# Designing an antibody Fv against archaeal Gar1

This site on Gar1, an archaeal H/ACA RNA-protein complex protein, mixes acidic and basic side chains with small hydrophobic patches and exposed loop backbone. Burying a polar group costs it its water, so a binder has to supply replacement partners while also fitting the nonpolar surface.

Target sequence: MQFLGNVQEVTVDGKLVVRATFTPKPRDRVWDNRKKLIGYIVRIFGPVDSPYVTVEPTGDTSLLSVAGRQVYIDGVDDHGKTKGRGRGDNPLPGMQQRTSSQGL

Starting Fv: VH: EVQLVESGGGLVQPGKSLKLSCEASGFIILEYKLHWVRQAPGRGLESVAYIIGLTGRTKYADAVKGRFTVSRDNAKNLLFLQMNILKSEDTAMYYCARLGNDTAYWGQGTMVTVSS VL: DIQMTQSPSSLPASLGDRVTINCQASQDTNSEFNWYQQKPGKAPKLLIYYDNSLADGVPSRFSGSGSGRDSSFTISSLESEDIGSYYCQQFYDGMVTFGPGTKLEIK

This is the structural model for those sequences.
Amino acid sequence: MQFLGNVQEVTVDGKLVVRATFTPKPRDRVWDNRKKLIGYIVRIFGPVDSPYVTVEPTGDTSLLSVAGRQVYIDGVDDHGKTKGRGRGDNPLPGMQQRTSSQGL
Amino acid sequence: EVQLVESGGGLVQPGKSLKLSCEASGFIILEYKLHWVRQAPGRGLESVAYIIGLTGRTKYADAVKGRFTVSRDNAKNLLFLQMNILKSEDTAMYYCARLGNDTAYWGQGTMVTVSS
Amino acid sequence: DIQMTQSPSSLPASLGDRVTINCQASQDTNSEFNWYQQKPGKAPKLLIYYDNSLADGVPSRFSGSGSGRDSSFTISSLESEDIGSYYCQQFYDGMVTFGPGTKLEIK
């Protein structure tokens, strides 16, 4: 798993805004540091080297508590759609890349 | 434990109104998106509407737009479905639900019958 | 907006049979498939999520798969308690979308 960024806010439509440390792909699964699925990438916009992304959260994701949470991308599997994989497939949060944050 | 309990169903005449309630316990509706889903007798499940507890944003199925209104009372942990201008095709069991990816919580439903 | 189909619509089967139900979305929705069981007079129960993951407490005789617009759901050996209706489900544009259902009956 690769560190995507922190959840900056929740939009009126209930989507999560993340200032990303790299450009993910649409449909990429978004995870928290405990390997729980948070949602999926929907849109990517803004600066090329540090884009904003919107995430459609799962119905399990608390929209109140998710702000500020560190989130991650699992870049390995477009077929074997697995949840809660073991330690080897979902890197710990300490593997994050450099992060930057710009206010909205 | 998470529970959802619908109430307010009954027999009504076409063109009349009915308001359904859903009481949530074991979680705070402010934090989640909540759904109304209906099922006509002998038929499949049909999405009706949702509301985002945090923001109050709603969305409706085409069949009910302009006639139904979802609302909530975050302080009382209640979800509502105001149904106006009822038609015979609105006859269904109405469920409130919190639908996640790896979990789903449904009430037992409340029956609405629209008949003359 | 999105339509889902299921086949078959009605499925008579014998105890011990291997049962497969298919589902197709009208377009690739960027979402995984879930499967629900509904027994008569009861609320729907989630069985399969993320195409192929079992929900908590669901017996291993149930399985699912998904790729693109297609999903299938299998009961490896039918038991009497499995009688009911089965629905595939996706999220689209924030709304929940269900297939039309498959009614599983003992013949």
């Amino acid at each position: 798993m690769q560190f995507l960024g922190n959840v900056q806010e929740v939009t009126v439509d209930g989507k999560l805004v993340v200032r990303a440390t790299f450009t993910p792909k649409p449909r990429d699964r978004v995870w928290d540091n405990r390997k729980k699925l948070i949602g999926y990438i929907v849109r990517i916009f803004g600066p090329v080297d540090s884009p904003y992304v919107t995430v459609e959260p799962t119905g399990d994701t608390s929209l109140l508590s998710v702000a500020g949470r560190q989130v991650y991308i699992d870049g390995v599997d477009d077929h074997g759609k697995t949840k809660g994989r073991g330690r080897g497939d979902n890197p710990l949060p300490g593997m994050q890349q450099r992060t930057s944050s710009q206010g909205l | 434990e998470v529970q959802l309990v619908e109430s307010g169903g009954g027999l009504v005449q076409p063109g009349k109104s009915l308001k359904l309630s859903c009481e949530a316990s074991g979680f705070i509706i402010l934090e989640y998106k909540l759904h109304w889903v209906r099922q006509a007798p002998g038929r499949g499940l049909e999405s009706v509407a949702y509301i985002i507890g945090l923001t109050g944003r709603t969305k409706y199925a085409d069949a009910v737009k302009g006639r139904f209104t979802v609302s909530r009372d975050n302080a009382k942990n209640l979800l509502f479905l105001q149904m106006n201008i009822l038609k015979s095709e609105d006859t269904a069991m109405y469920y409130c639900a919190r639908l996640g990816n790896d979990t789903a919580y449904w009430g037992q439903g409340t029956m609405v019958t629209v008949s003359s | 907006d999105i339509q889902m189909t299921q086949s078959p619509s009605s499925l008579p089967a014998s105890l011990g049979d291997r049962v497969t139900i298919n589902c197709q979305a009208s377009q690739d929705t960027n979402s995984e498939f879930n499967w629900y069981q509904q027994k008569p007079g009861k609320a729907p129960k989630l069985l399969i999520y993320y195409d192929n993951s079992l929900a908590d407490g669901v017996p291993s005789r149930f399985s699912g798969s998904g790729s693109g617009r297609d999903s299938s759901f299998t009961i490896s050996s039918l038991e009497s308690e499995d009688i009911g209706s089965y629905y595939c489900q996706q999220f689209y544009d924030g709304m929940v979308t269900f297939g039309p259902g498959t009614k599983l009956e003992i013949k």

All structures and binding outcomes here are computed, and none has been measured. Numbering runs sequentially along each chain. Binder residues are marked heavy or light, and unmarked ones belong to Gar1. Each trial modifies the best design so far, called the parent.

## Trial 1: heavy R98E/T103Y, light E32W

For heavy R98E/T103Y with light E32W, the model expects binding to fall sharply. In the parent, heavy Thr103 hydrogen-bonds to Asp60, light Glu32 forms a salt bridge with Arg29, and heavy Arg98 grazes Gly59. Replacing polar partners with large rings could be costly, but the variant cannot be placed reliably, so the cause stays open. The parent stays.

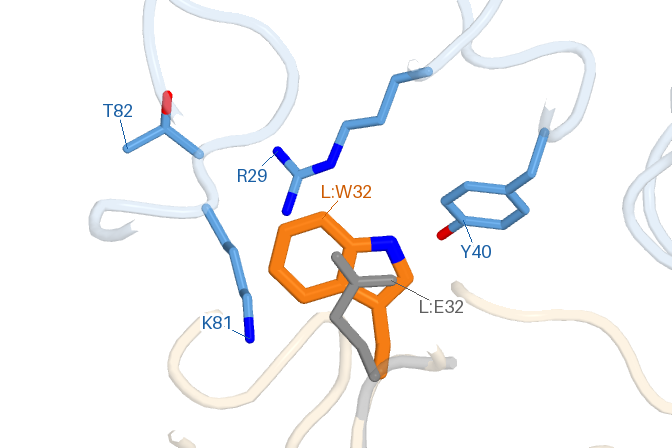
Light E32W overlaid on the parent's pose near Arg29 and Tyr40, with the old side chain gray, the new one orange and target residues blue. Only one of the repeated predictions is pictured each time, with dashes for its possible hydrogen bonds; the description keeps to bonds found in a majority of the models.

## Trial 2: heavy G100F

Should the binder carry heavy G100F, its predicted affinity will fall. The CDR-H3 glycine only brushes Gly59 and Asp60, whereas phenylalanine lies against Pro57, Thr58 and Gly59. The pose moves, and although heavy Arg98 gains a backbone partner in Gly59, heavy Lys33 loses its Glu56 salt bridge and heavy Asn101 releases Thr58 and Asp60. The ring probably displaces more than it contributes, and it is dropped.

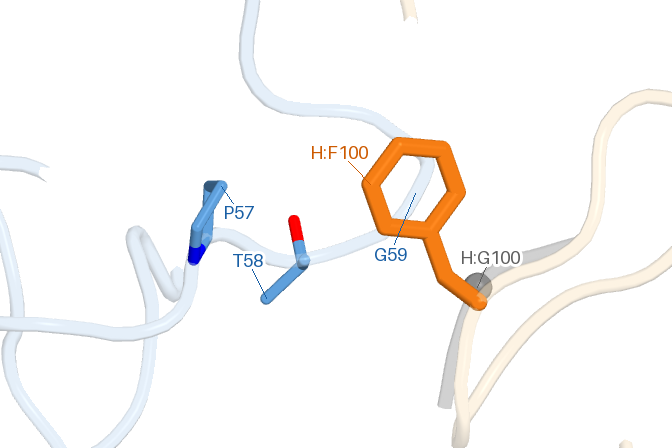
Heavy G100F beside Pro57, Thr58 and Gly59, with the old binder overlaid on the new pose.

## Trial 3: heavy E31F/I52H, light D28V

With heavy E31F/I52H and light D28V, predicted affinity is greatly diminished. The parent's heavy Glu31 hydrogen-bonds to Ser62 and the Leu63 backbone, heavy Ile52 touches Asp13, and light Asp28 pairs with Arg27. Phenylalanine and valine cannot replace those polar side chains, but no trustworthy complex emerges to show which change matters. None is kept.

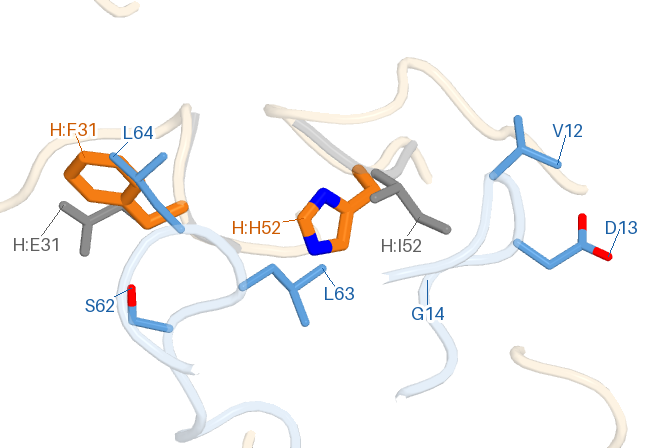
Heavy E31F/I52H overlaid on the parent's pose near Asp13, Ser62, Leu63 and Leu64.

## Trial 4: light D28R

For light D28R, the model expects binding to hold about level. This CDR-L1 substitution trades a salt bridge with Arg27 for a nearby positive charge. That looks unfavorable, so the bridge may be worth little, or the accompanying shift in pose may compensate. The parent stays.

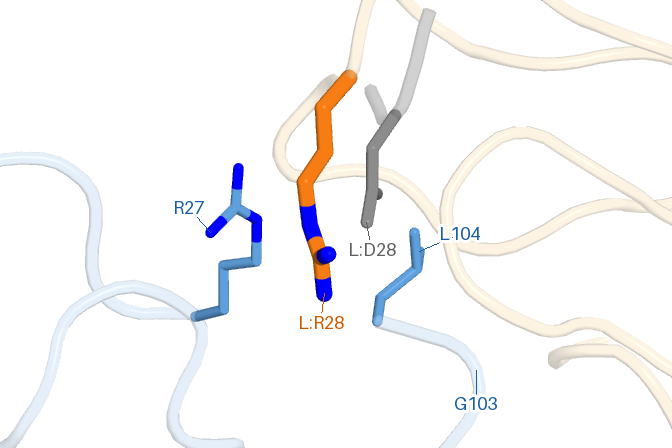
Light D28R near Arg27, Gly103 and Leu104.

## Trial 5: heavy K33V/L54W, light Y49I

Should the binder carry heavy K33V/L54W and light Y49I, its predicted affinity will fall steeply. Valine cannot reproduce heavy Lys33's salt bridge with Glu56, and tryptophan may be too large where heavy Leu54 meets Val10 and Leu63. Light Tyr49, in the framework, has no consistent contact. The variant's placement is too uncertain to test either explanation, and it is discarded.

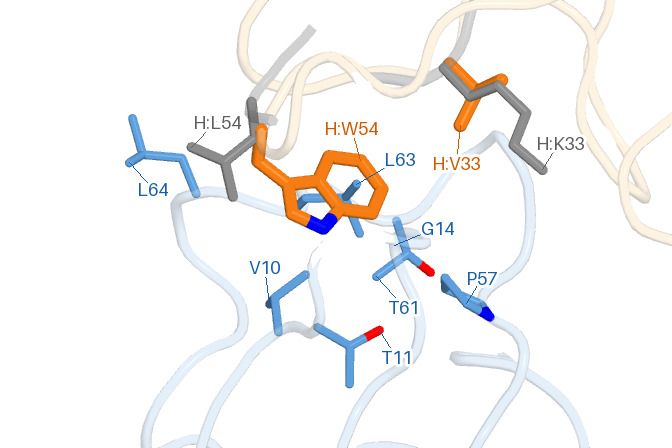
Heavy K33V/L54W overlaid on the parent's pose near Val10, Pro57, Leu63 and Leu64.

## Trial 6: heavy E31Y/D102N, light Y49Q

Heavy E31Y/D102N with light Y49Q leaves predicted affinity diminished. Heavy Tyr31 keeps the Leu63 and Leu64 contacts but loses Ser62. Heavy Asn102 replaces a like-charge pairing with a hydrogen bond to Asp60, while light Gln49 stays off the target. In the altered pose, the light chain reaches Arg87 and heavy Asn101 leaves Thr58. The losses may outweigh the gains, and the parent stays.

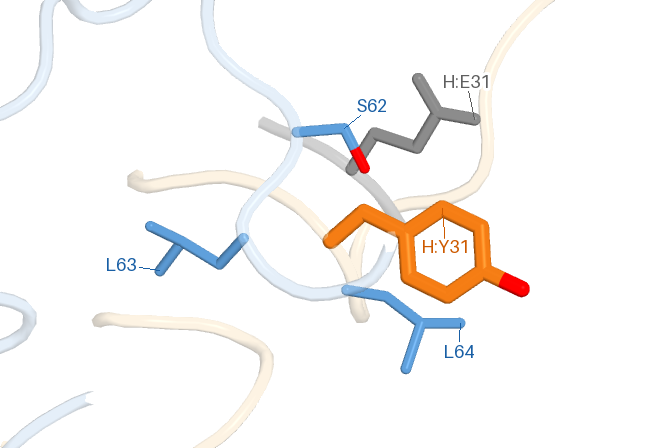
Heavy E31Y beside Ser62, Leu63 and Leu64.

## Trial 7: light Y50L

For light Y50L, the model expects binding to rise. The CDR-L2 tyrosine rests against Leu37, while leucine only skims Leu37 and Tyr40. Lighter contact does not explain the gain, which may come from the Fv settling differently. This variant becomes the parent.

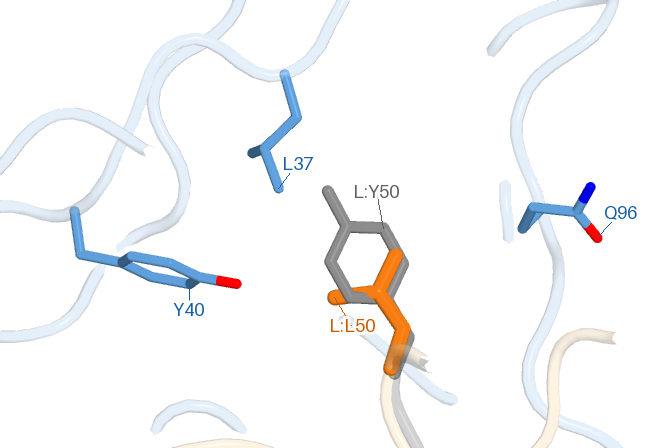
Light Y50L near Leu37 and Tyr40, with the old binder overlaid on the new pose.

## Trial 8: heavy T103S, light E32L/M95R

Should the binder carry heavy T103S and light E32L/M95R, its predicted affinity will rise. Heavy Ser103 keeps the hydrogen bond to Asp60 and adds one through its own backbone. Light Leu32 gives up the Arg29 salt bridge but lies against that residue, and now bonds to Tyr40 through its backbone. Light position 95 remains out of contact.

As the pose adjusts, light Asn30 gains hydrogen bonds to Arg29 and the Arg27 backbone. This network plausibly repays the lost bridge, though no substitution can be credited alone. All three are carried forward.

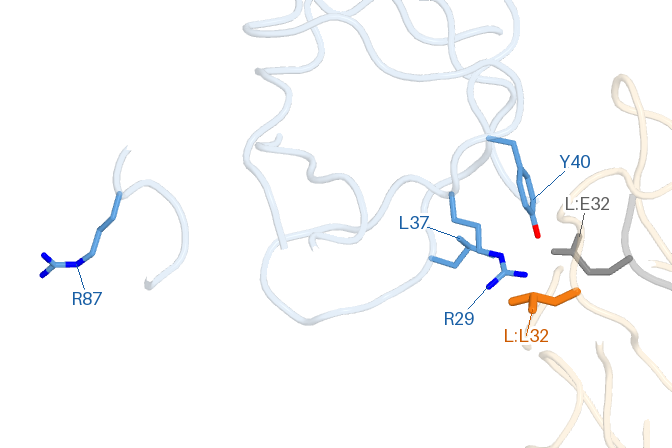
Light E32L among Arg29, Leu37 and Tyr40.

## Trial 9: heavy L30T, light S31Q/G94Y

With heavy L30T and light S31Q/G94Y, predicted affinity is much diminished. Light Gln31 turns a marginal Tyr40 contact into a hydrogen bond, and light Tyr94 reaches Asp13, where the glycine merely approached Glu56. However, heavy Thr30 loses the leucine's contact with Leu64, heavy Arg57 loosens against Asp13, and CDR-H3 loses contacts with Thr58 and Asp60. The additions seem poor compensation, so the parent stays.

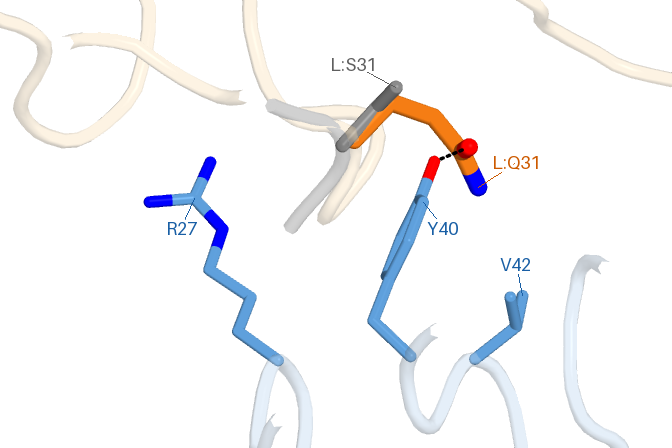
Light S31Q near Arg27, Tyr40 and Val42, with the old binder overlaid on the new pose.

## Trial 10: heavy N101R

For heavy N101R, the model expects binding to fall sharply. The asparagine sits against Leu37 and Thr58, with its backbone bonded to Asp60. Arginine keeps only Thr58, and the binder shifts, breaking the backbone bonds from heavy Ser103 to Asp60 and from light Leu32 to Tyr40. The position probably needs a compact side chain, and the asparagine is retained.

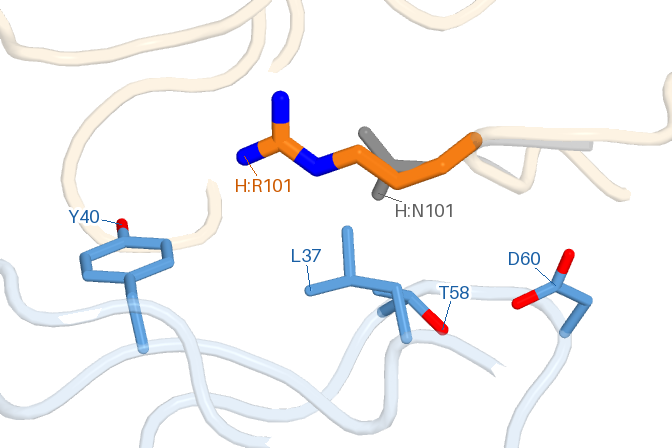
Heavy N101R among Leu37, Tyr40, Thr58 and Asp60.

## Trial 11: heavy I28K, light L50Y/A55E

Should the binder carry heavy I28K and light L50Y/A55E, its predicted affinity will rise. Light Leu50 by now rests on Leu37, and the restored tyrosine adds contact with Trp31 and a hydrogen bond to the Leu37 backbone. Heavy position 28 and light position 55 have no steady contacts before or after. In the shifted pose, heavy Asp102 closes on Asp60 and heavy Ile52 eases off Gly14.

Since removing this tyrosine helps in trial 7, its value may depend on its surroundings, or the other substitutions may act indirectly. The set becomes the parent.

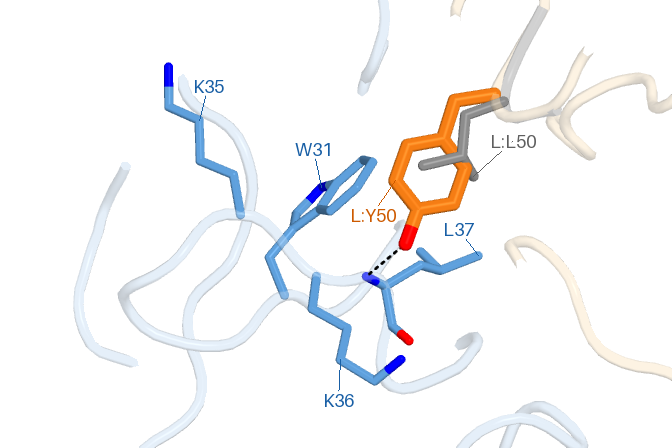
Light L50Y near Trp31 and Leu37, with the old binder overlaid on the new pose.

## Trial 12: heavy L54I/S103A, light D93E

Heavy L54I/S103A with light D93E leaves predicted affinity diminished. Heavy Ile54 keeps Val10 and Leu64 and adds Leu63, while light Glu93 only grazes Glu56, a like-charged neighbor of the old aspartate. Heavy Ala103 retains the backbone bond to Asp60 but lacks the serine's hydroxyl, and heavy Asp102 draws back. A looser hold on Asp60 is a plausible cause, and the parent stays.

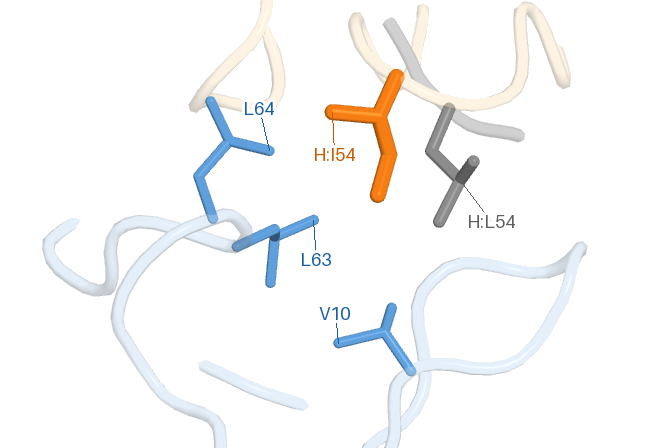
Heavy L54I beside Val10, Leu63 and Leu64.

## Trial 13: heavy I52L, light S31D/G94D

For heavy I52L with light S31D/G94D, the model expects binding to fall steeply. Heavy position 52 and light position 31 make only glancing contacts either way, but light Asp94 puts a new carboxylate near Glu56. The pose changes, costing heavy Arg57 its Asp13 salt bridge and loosening contacts with Ser62 and Asp60. Repulsion may contribute, and the set is discarded.

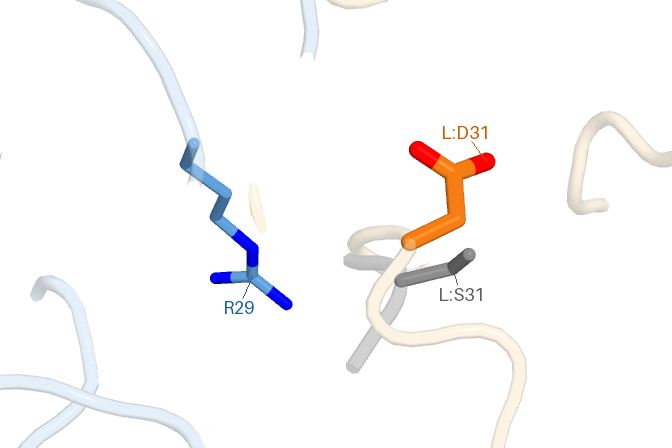
Light S31D near Arg29, with the old binder overlaid on the new pose.

## Trial 14: heavy Y50R, light Q27S/Y92H

Should the binder carry heavy Y50R and light Q27S/Y92H, its predicted affinity will hold roughly steady. The first two positions stay clear of Gar1. Light His92 loses the tyrosine's contact with Arg27, while a shift lets heavy Lys33 hydrogen-bond to the Pro57 backbone. These effects may cancel, and the parent stays.

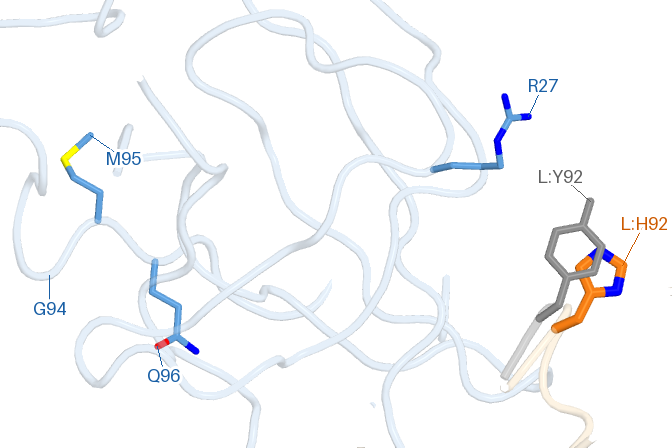
Light Y92H near Arg27, Gly94, Met95 and Gln96.

## Trial 15: heavy R98E

With heavy R98E alone, predicted affinity is diminished. The arginine hardly reaches Gly59, and glutamate brings a negative charge to the edge of Asp60. The pose shifts: heavy Asn101 finds hydrogen bonds to Leu37 and Thr58, but both it and heavy Asp102 lose their backbone bonds to Asp60. The arginine may support CDR-H3 through charge or loop shape, and it is retained.

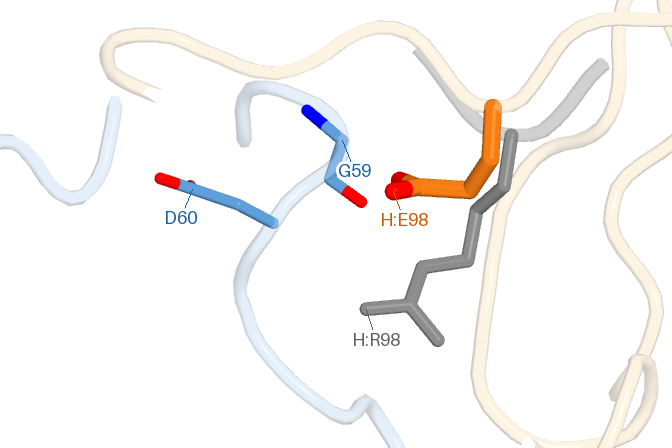
Heavy R98E beside Gly59 and Asp60.

## What Gar1 wants from a binder

The best design comes from trial 11, with a confidently modelled interface and far better predicted binding than the start. It carries heavy I28K/T103S and light E32L/A55E/M95R, with light position 50 back to tyrosine.

Final Fv: VH: EVQLVESGGGLVQPGKSLKLSCEASGFKILEYKLHWVRQAPGRGLESVAYIIGLTGRTKYADAVKGRFTVSRDNAKNLLFLQMNILKSEDTAMYYCARLGNDSAYWGQGTMVTVSS VL: DIQMTQSPSSLPASLGDRVTINCQASQDTNSLFNWYQQKPGKAPKLLIYYDNSLEDGVPSRFSGSGSGRDSSFTISSLESEDIGSYYCQQFYDGRVTFGPGTKLEIK

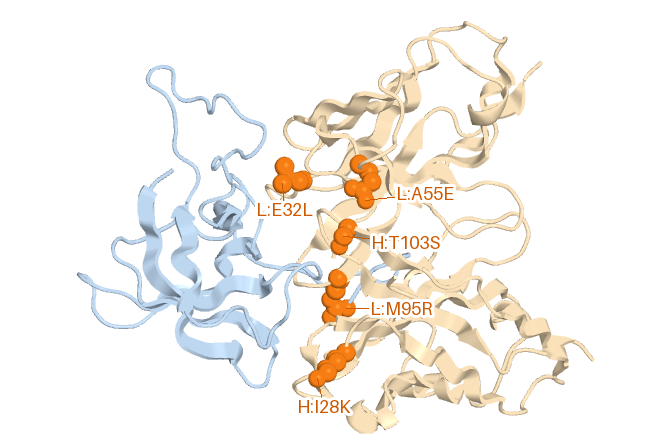
The final complex, with Gar1 pale blue, the binder pale orange and side chains that differ from the start as orange spheres.

The predictions favor a compact CDR-H3 that holds Asp60 through the backbone of heavy Asn101, Asp102 and Ser103, with a small hydroxyl side chain at heavy 103. Around it, the best model pairs heavy Lys33 with Glu56, heavy Arg57 with Asp13, heavy Asp102 with Lys36 and heavy Glu31 with Ser62. Heavy Leu30 and Leu54 supply aliphatic cover for the Val10 and Leu64 patch.

On the light chain, they favor a hydrogen-bonding Asn30 and a nonpolar Leu32 against Arg29, whose original salt bridge appears dispensable, as does Arg27's. Light position 50 takes a hydrophobic side chain near Leu37, with the better choice apparently depending on context.

The predictions disfavor bulk at heavy 100 or 101, an acid at heavy 98 and, less certainly, extra negative charge near Glu56. New contacts tend not to pay when they come at the expense of the hold on the loop from Thr58 to Leu64.